# Designing an antibody against a DUF1828 protein

The antibody covers a stretch of strands, helices and acidic loops on a DUF1828 domain-containing protein from Ligilactobacillus salivarius, where aromatic and aliphatic side chains lie among charged ones.

Target sequence: MDRPLQNINDIDESKIIEVYDNLLWYKLPLDNGWTSYTLRAVDCMHDNVEIYNKDNVYSDDGYTLGVNFSHIPSERYDELRPIVKWYGCKIEDDGEVVLNTNKMRFGNPLLNMTLALSTIENYFEFSGKKGDYPYK

Starting antibody Fv: VH: EVQLQQSGPVLVKPGASVKISCKASGYNFTQHSLHWVRQSNGKSLEWIGRILVEFGVTSYKHNFKDKASLTVDKSSSTAYMELHSLTSEDSAVYYCARRPNQYWGQGTTLTVSS VL: QAVVTQESALTTSPGETVTLTCRSSTGAITNKHYVNWVQEKPDHLFTGLIAGINNRLPGVPARFSGSLIGDKAALTITGAQTEDEAIYFCALHFKMIPVFGGGTKLTVL

Predicted starting complex, target first:
Amino acid sequence: MDRPLQNINDIDESKIIEVYDNLLWYKLPLDNGWTSYTLRAVDCMHDNVEIYNKDNVYSDDGYTLGVNFSHIPSERYDELRPIVKWYGCKIEDDGEVVLNTNKMRFGNPLLNMTLALSTIENYFEFSGKKGDYPYK
Amino acid sequence: EVQLQQSGPVLVKPGASVKISCKASGYNFTQHSLHWVRQSNGKSLEWIGRILVEFGVTSYKHNFKDKASLTVDKSSSTAYMELHSLTSEDSAVYYCARRPNQYWGQGTTLTVSS
Amino acid sequence: QAVVTQESALTTSPGETVTLTCRSSTGAITNKHYVNWVQEKPDHLFTGLIAGINNRLPGVPARFSGSLIGDKAALTITGAQTEDEAIYFCALHFKMIPVFGGGTKLTVL
Repeated sequence: MDRPLQNINDIDESKIIEVYDNLLWYKLPLDNGWTSYTLRAVDCMHDNVEIYNKDNVYSDDGYTLGVNFSHIPSERYDELRPIVKWYGCKIEDDGEVVLNTNKMRFGNPLLNMTLALSTIENYFEFSGKKGDYPYK
Repeated sequence: EVQLQQSGPVLVKPGASVKISCKASGYNFTQHSLHWVRQSNGKSLEWIGRILVEFGVTSYKHNFKDKASLTVDKSSSTAYMELHSLTSEDSAVYYCARRPNQYWGQGTTLTVSS
Repeated sequence: QAVVTQESALTTSPGETVTLTCRSSTGAITNKHYVNWVQEKPDHLFTGLIAGINNRLPGVPARFSGSLIGDKAALTITGAQTEDEAIYFCALHFKMIPVFGGGTKLTVL
């Protein structure tokens, strides 16, 4: 016996869980044509993640690899390239992580970028090699 | 072997435009950005801008955004910088670099003389 | 506009340790800044040395190292050699824009 059709306006509003945008804290247009996005997410150094956007491109300005993991030789970036490609990202020679929205299937580009950067951090945490992870 | 071959020296009058080329070889041209830098008075370096070759997306230092235009021709593995409304203050040696920390072209001398 | 300042010239001798510094007009250089070091040898021969605070690029001799010293970024050459006579530039990133220092001419006598 099929359930009778009900009016969808009968939804009890007191049970609806509100969804907030918890990813973006603020954004700031820059005079160089880029926009900076400061996220509520934090990196392994306890700083808010900062991502820059122009057109279809998002960039971390090299902060994860060139600053937080500056002790990792650039030869080791090849270990990461297949992994971050999953999120539509590539790693430049100088450690800049770049996401192109045309290389994503779907999803939020700020979230995908955050996931790629977090994957880099976790990769070095779980590498088993002393000194890879700058924690503490 | 990575090489960046730039076009030869240029002498122009004030107000002219010029287009400097940078032909890349020895690597996958679309997988790396190219930067442009100038050296004035034989010492001072100024970053002009860069182009993400695969995507065509540019970044310029503010004072060069109306002076320089960066493009690429992927089929010939060649990057270009066009410089506009030249003055004597634009006389310098101009370099392309794959990453400004490692692989540089030989430089292109630009002389702007009335 | 941010200004990056370096010593204009330094002199050292073969075998000595020399340290070049890089200062920002915007404040202290910290482990939150992206710093690069580049070497210019005669005939406009540019070579990257350090990416980030202390990431030596492939093929760069081990005598080159980067660090933070006080409020400044530093390039140290441990056991300088005559071929290290060159001009050394630092560059700092300011929100997607690298800014070069004025360069330090190192003389090795």

All structures and binding outcomes here come from computation, not experiment. Antibody residues are marked HC (heavy chain) or LC (light chain) and numbered sequentially along each chain; unmarked residues are the target's. Each variant is built on and compared with the running best, initially the starting design.

## HC R99K, LC I97Y

What follows from exchanging one cation for another and adding a ring?

Prediction: The modelled interface is essentially unchanged, so the starting design stays. HC Lys99 rests against Asp94 as the arginine does, while LC Tyr97 only grazes Asn32, the isoleucine's packing partner.

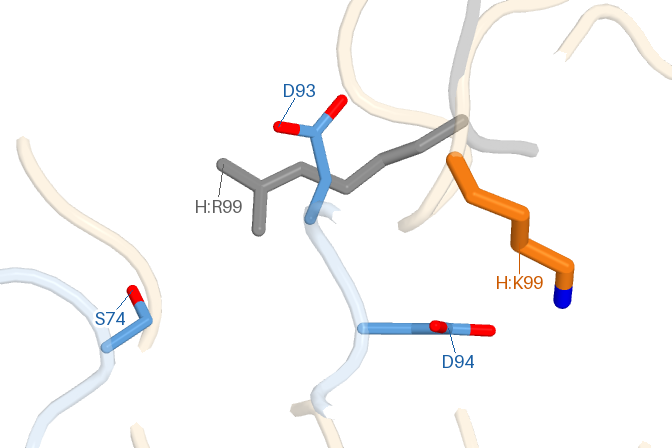
HC R99K beside Asp93 and Asp94, with the old side chain gray, the new one orange and target residues blue. Here and below, any dashes link polar atoms that lie close in one sampled model; some don't hold up in repeat predictions, and the text doesn't count them.

## HC Q31E, LC K32R

How do an acid in CDR-H1 and an arginine in CDR-L1 fare?

Prediction: This variant is predicted to bind better and becomes the running best. LC Arg32 keeps the lysine's salt bridge to Asp47 and adds packing against Met45 and Tyr63, plausibly through its broad guanidinium group. HC Glu31 loses the glutamine's backbone hydrogen bond to Lys90. Neither substitution is tested alone.

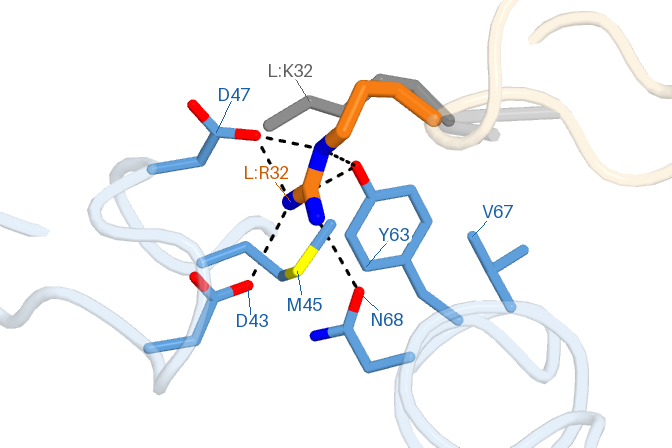
LC K32R with Met45, Asp47 and Tyr63.

## HC T30Q, V57K, P100H

What if each heavy-chain loop receives a larger polar residue?

Prediction: The modelled interface deteriorates sharply, and no reliable pose emerges. Beforehand, the HC Thr30 backbone bonds to Lys90, HC Val57 meets the target's Val57, and HC Pro100 lies against Asp93 and Asp94. Placing a charge at the nonpolar valine contact may contribute.

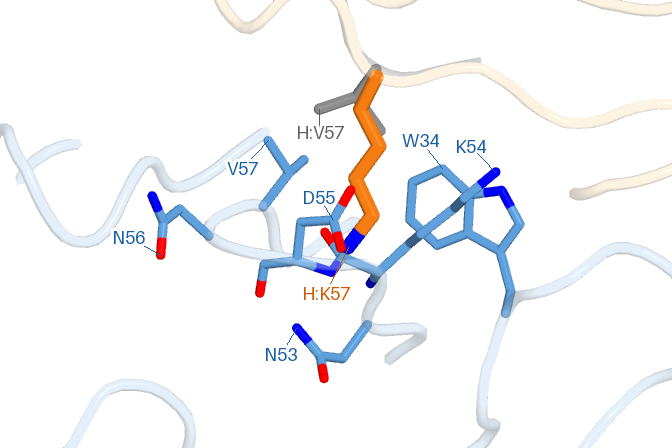
HC V57K, overlaid on the earlier pose, near target Lys54 and Val57.

## HC V57L, LC N31G

Does it matter if one side chain grows and another disappears?

Prediction: The pair comes out behind in the prediction. HC Leu57 reaches Lys54 and Asp55 as well as target Val57, while LC Gly31 gives up a faint contact with Met45. These contacts do not explain the decline.

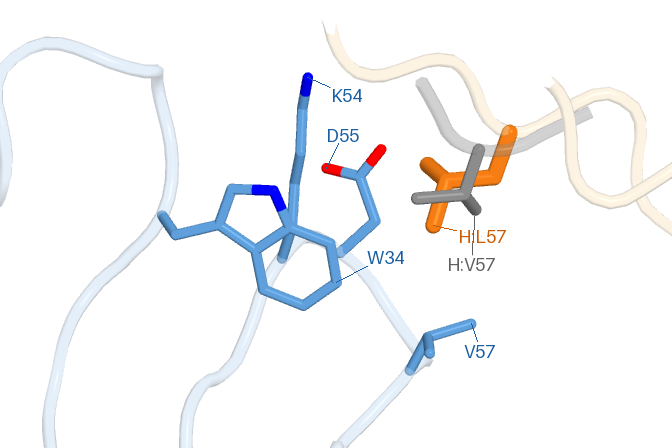
HC V57L against target Lys54, Asp55 and Val57.

## LC N54E, N55S, M96R

How does the light chain respond to new charges and a serine?

Prediction: Expected binding is far worse, with no dependable placement. The original asparagines hydrogen-bond around Ser70, and LC Met96 nestles against Trp34, Tyr52, Ser59 and Asp61. That partly aromatic site may suit methionine better than a charged group, though the CDR-L2 substitutions could also matter.

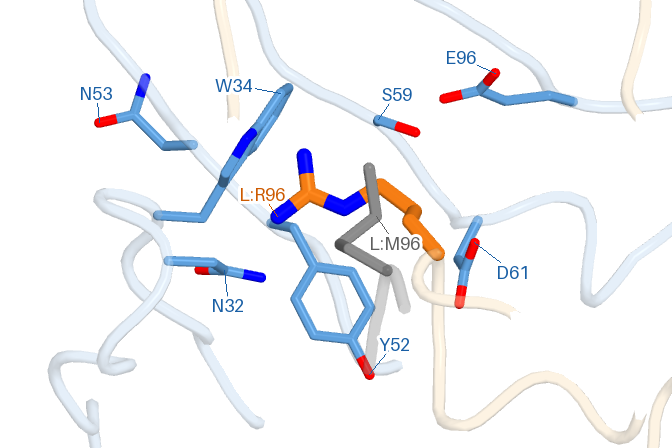
LC M96R, superimposed on the earlier pose, near Trp34, Tyr52 and Asp61.

## HC E31K, R50Y

What comes of reversing one charge and removing another?

Prediction: The variant falls far behind in the prediction, its pose uncertain. HC Tyr50 cannot reproduce the arginine's salt bridge to Glu96. HC Lys31 puts a cation where glutamate skims Lys90, so repulsion is also possible.

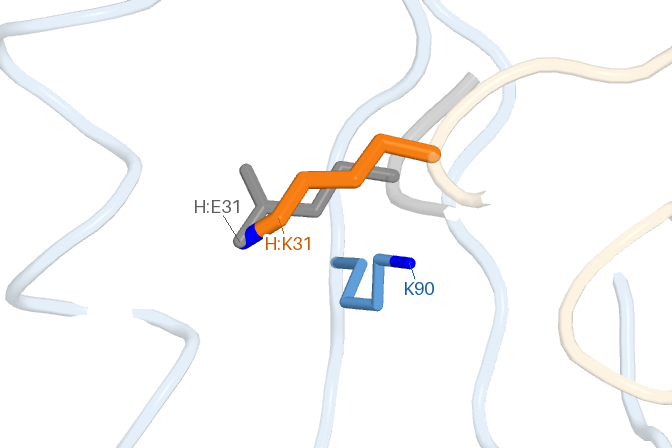
HC E31K with Lys90.

## HC F55H, LC P58R

What do a more polar ring and an extra arginine bring?

Prediction: The modelled interface deteriorates. HC His55 keeps the contact with Asn100 and adds target Val57, and LC Arg58 turns packing against Glu75 into a salt bridge. However, LC Arg32 loses packing against Asp47. Giving up phenylalanine's hydrophobicity or proline's rigidity may outweigh the gains.

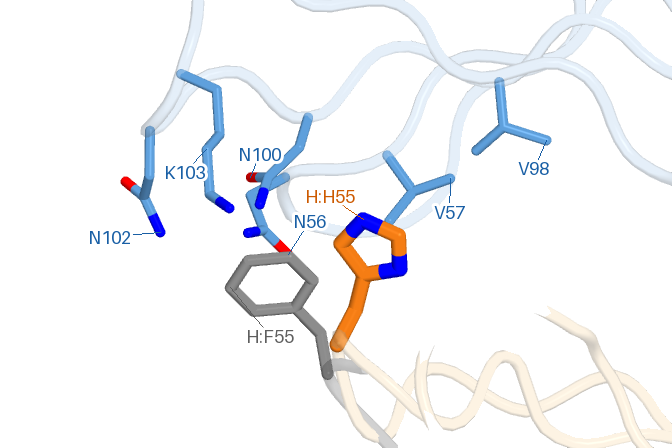
HC F55H beside target Val57 and Asn100.

## HC H32Y, P100R, LC Y34M

What happens when the residues around Asp93 and Asp94 change together?

Prediction: The modelled interface improves, and all three substitutions carry forward. HC Arg100 adds a salt bridge to Asp94 that proline cannot form, a plausible match for this acidic loop. HC Tyr32 trades a hydrogen bond to Asp93 for packing against Glu92 and Asp93. LC Met34 still touches Gly66 and Val67 but lacks the tyrosine's bond to the Asp94 backbone. Their separate contributions are unknown.

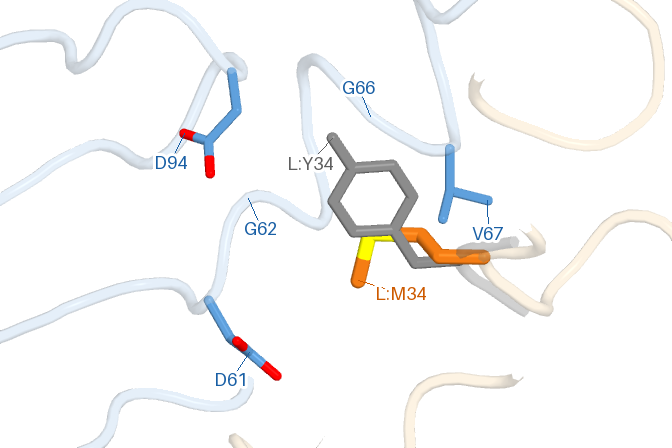
LC Y34M with Gly66, Val67 and Asp94.

## HC S59G, R100A, LC K95R

How does trimming two side chains while enlarging a third turn out?

Prediction: It is predicted to bind far worse. HC Gly59 loses the hydrogen bond to Trp34, and HC Ala100 the salt bridge to Asp94; HC Glu54 also loses its bridge to Lys90. LC Arg95 preserves the pairing with Glu50, making the truncations the likelier cause.

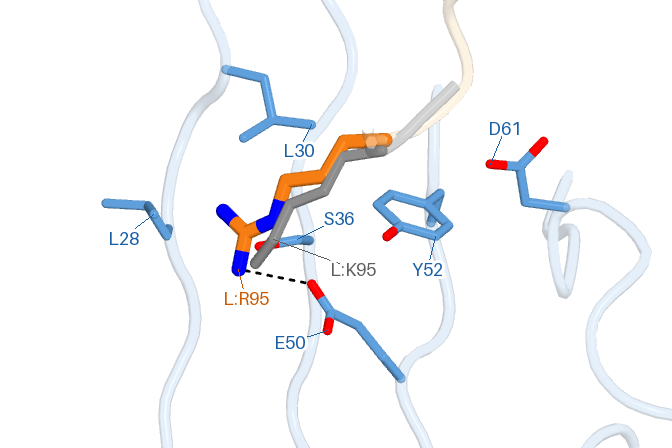
LC K95R among Leu30, Glu50 and Tyr52.

## HC S33Y, R99K

What do tyrosine and lysine do beside the acidic loop?

Prediction: Predicted binding is worse. HC Tyr33 keeps the backbone bond to Glu92 but exchanges serine's side-chain bond there for one to Asp94. HC Lys99 holds Ser74 yet loses the bond to the Asp93 backbone. Either loss could matter.

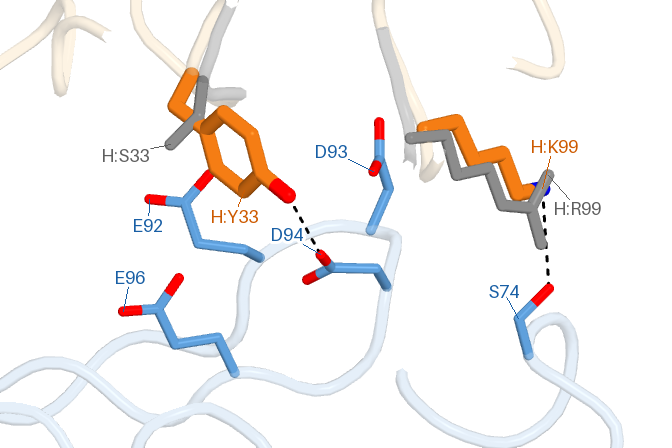
HC S33Y and R99K near Ser74, Glu92, Asp93 and Asp94.

## HC L52P, S59T, LC M96Q

Where do proline, threonine and glutamine leave the design?

Prediction: It lands far behind in the prediction, without a trustworthy pose. In the running best, HC Leu52 contacts Glu92 and Val98, HC Ser59 bonds to Trp34, and LC Met96 lies against Trp34 and Tyr52. Proline might distort CDR-H2, and glutamine may be too polar for the aromatic patch.

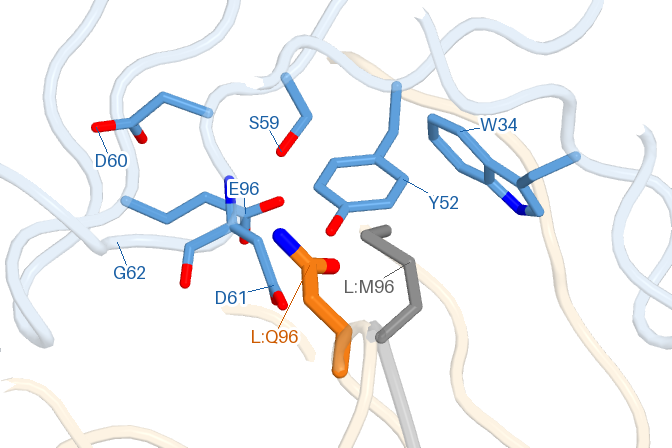
LC M96Q, placed on the earlier pose, beside Trp34 and Tyr52.

## HC R100Y, LC K95Y

What is the effect of replacing two cations with tyrosines?

Prediction: This variant is predicted to bind worse. HC Tyr100 makes no lasting contact, and LC Tyr95 leans on Gln6, Leu30 and Tyr52. The salt bridges to Asp94 and Glu50 vanish, suggesting that the added packing cannot replace charge pairing.

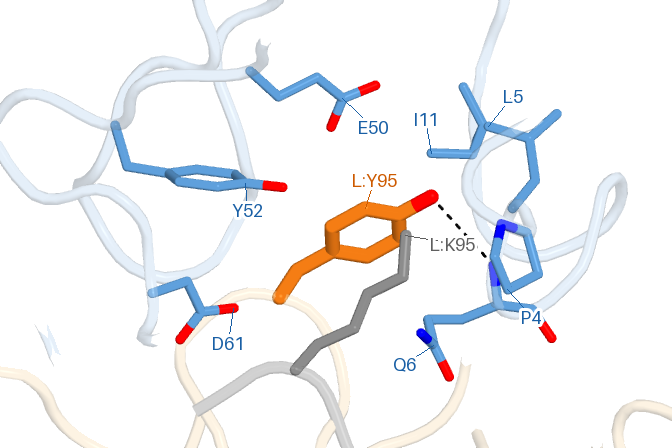
LC K95Y with Gln6, Glu50 and Tyr52.

## HC Y32H, R99N, LC M34H

How do two histidines and an asparagine compare with the running best?

Prediction: The modelled interface deteriorates greatly. HC His32 only brushes Glu92 and Asp93, where tyrosine packs. The shorter HC Asn99 touches Asp94 but loses the bonds to Ser74 and Asp93, and LC His34 shifts from Gly66 to Gly62. A looser hold on the acidic loop may be responsible.

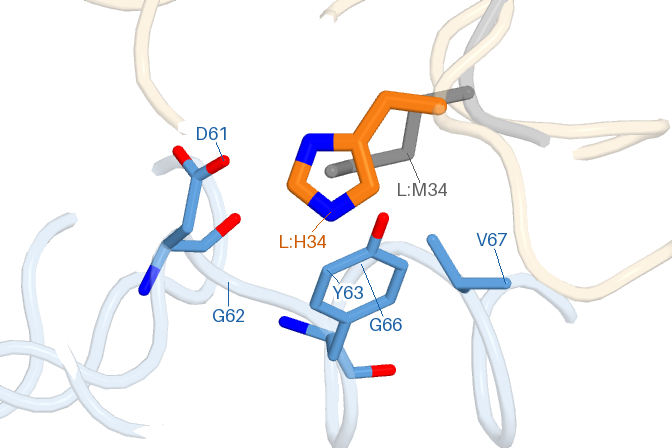
LC M34H near Gly62, Gly66 and Val67.

## LC H93T, I97T

What does a pair of threonines do in CDR-L3?

Prediction: The pair comes out ahead in the prediction and joins the running best. LC Thr97 hydrogen-bonds to Asn32, where isoleucine only packs; a hydroxyl plausibly suits that amide. LC Thr93 gives up histidine's bond to Asp61. New backbone bonds from HC Glu31 to Asp94 and HC Tyr60 to Asn32 suggest a wider adjustment.

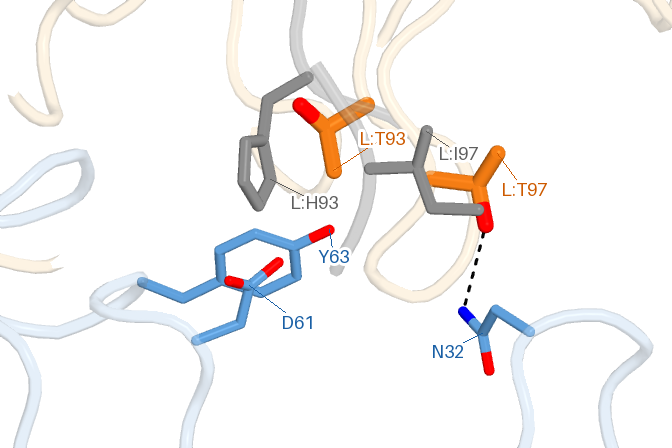
LC H93T and I97T with Asn32 and Asp61.

## HC Y32F, S59R

What if tyrosine loses its hydroxyl and serine becomes arginine?

Prediction: Computed binding is much worse, and the pose is unresolved. Phenylalanine could in principle keep the packing of HC Tyr32 against Asp93 and Asp94. Crowding therefore seems likelier where arginine replaces the small HC Ser59, which bonds to Trp34.

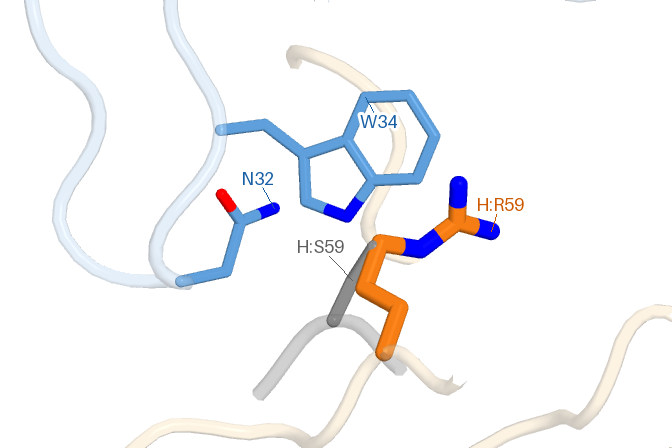
HC S59R beside Asn32 and Trp34.

## HC Y32H, L52Y

How does a smaller ring in CDR-H1 combine with a new one in CDR-H2?

Prediction: The combination is predicted to bind worse. HC Tyr52 keeps Val98, reaches Trp34 and target Val57, and bonds to Glu96. HC His32 shifts from Asp94 toward Glu92, while HC Glu31 loses its Lys90 salt bridge and Asp93 hydrogen bonds, perhaps outweighing those gains.

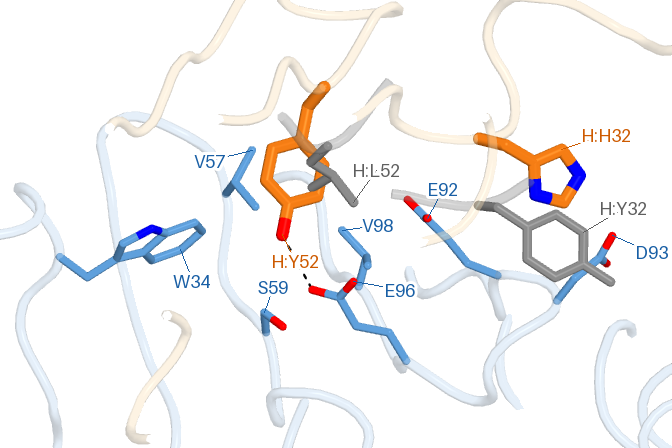
HC L52Y and Y32H with Trp34, Asp93, Glu96 and Val98.

## What this target wants from a binder

The overall best carries HC Q31E, H32Y and P100R with LC K32R, Y34M, H93T and I97T. It has a confidently modelled interface and is predicted to bind far better than the start.

Final sequence: VH: EVQLQQSGPVLVKPGASVKISCKASGYNFTEYSLHWVRQSNGKSLEWIGRILVEFGVTSYKHNFKDKASLTVDKSSSTAYMELHSLTSEDSAVYYCARRRNQYWGQGTTLTVSS VL: QAVVTQESALTTSPGETVTLTCRSSTGAITNRHMVNWVQEKPDHLFTGLIAGINNRLPGVPARFSGSLIGDKAALTITGAQTEDEAIYFCALTFKMTPVFGGGTKLTVL

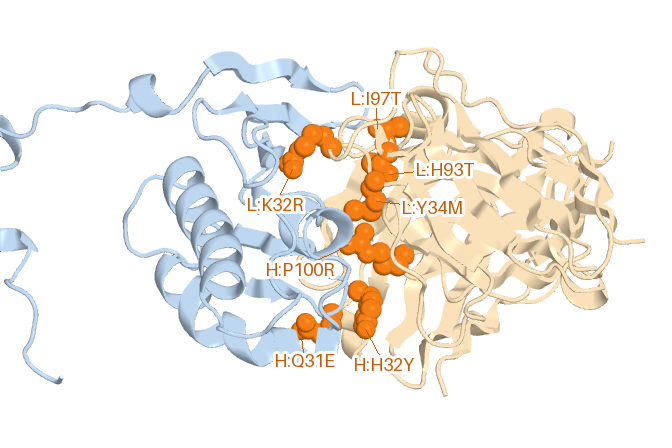
The final complex, with the target pale blue, the antibody pale orange and substituted side chains as orange spheres.

The predictions favor complementary charges. In the final model, HC Arg50 and HC Arg99 pair with Glu96, LC Arg32 with Asp43, and LC Lys95 with Glu50, while HC Glu31 and HC Glu54 meet Lys90. At the acidic loop, HC Tyr32 supplies aromatic packing and HC Arg100 now bonds to the Asp94 backbone.

Over the strands, they favor hydrophobic side chains: LC Met96 against Trp34 and Tyr52, and HC Leu52, HC Phe55 and HC Val57 around target Val57 and Val98. Small hydroxyl-bearing residues appear to suit HC position 59, beside Trp34, and LC position 97, beside Asn32.

They disfavor variants that remove paired cations, put polar groups at the hydrophobic contacts, or enlarge HC Ser33 or HC Ser59. Extra contacts alone do not ensure a better prediction. Because every variant combines substitutions, these preferences for individual positions remain inferences.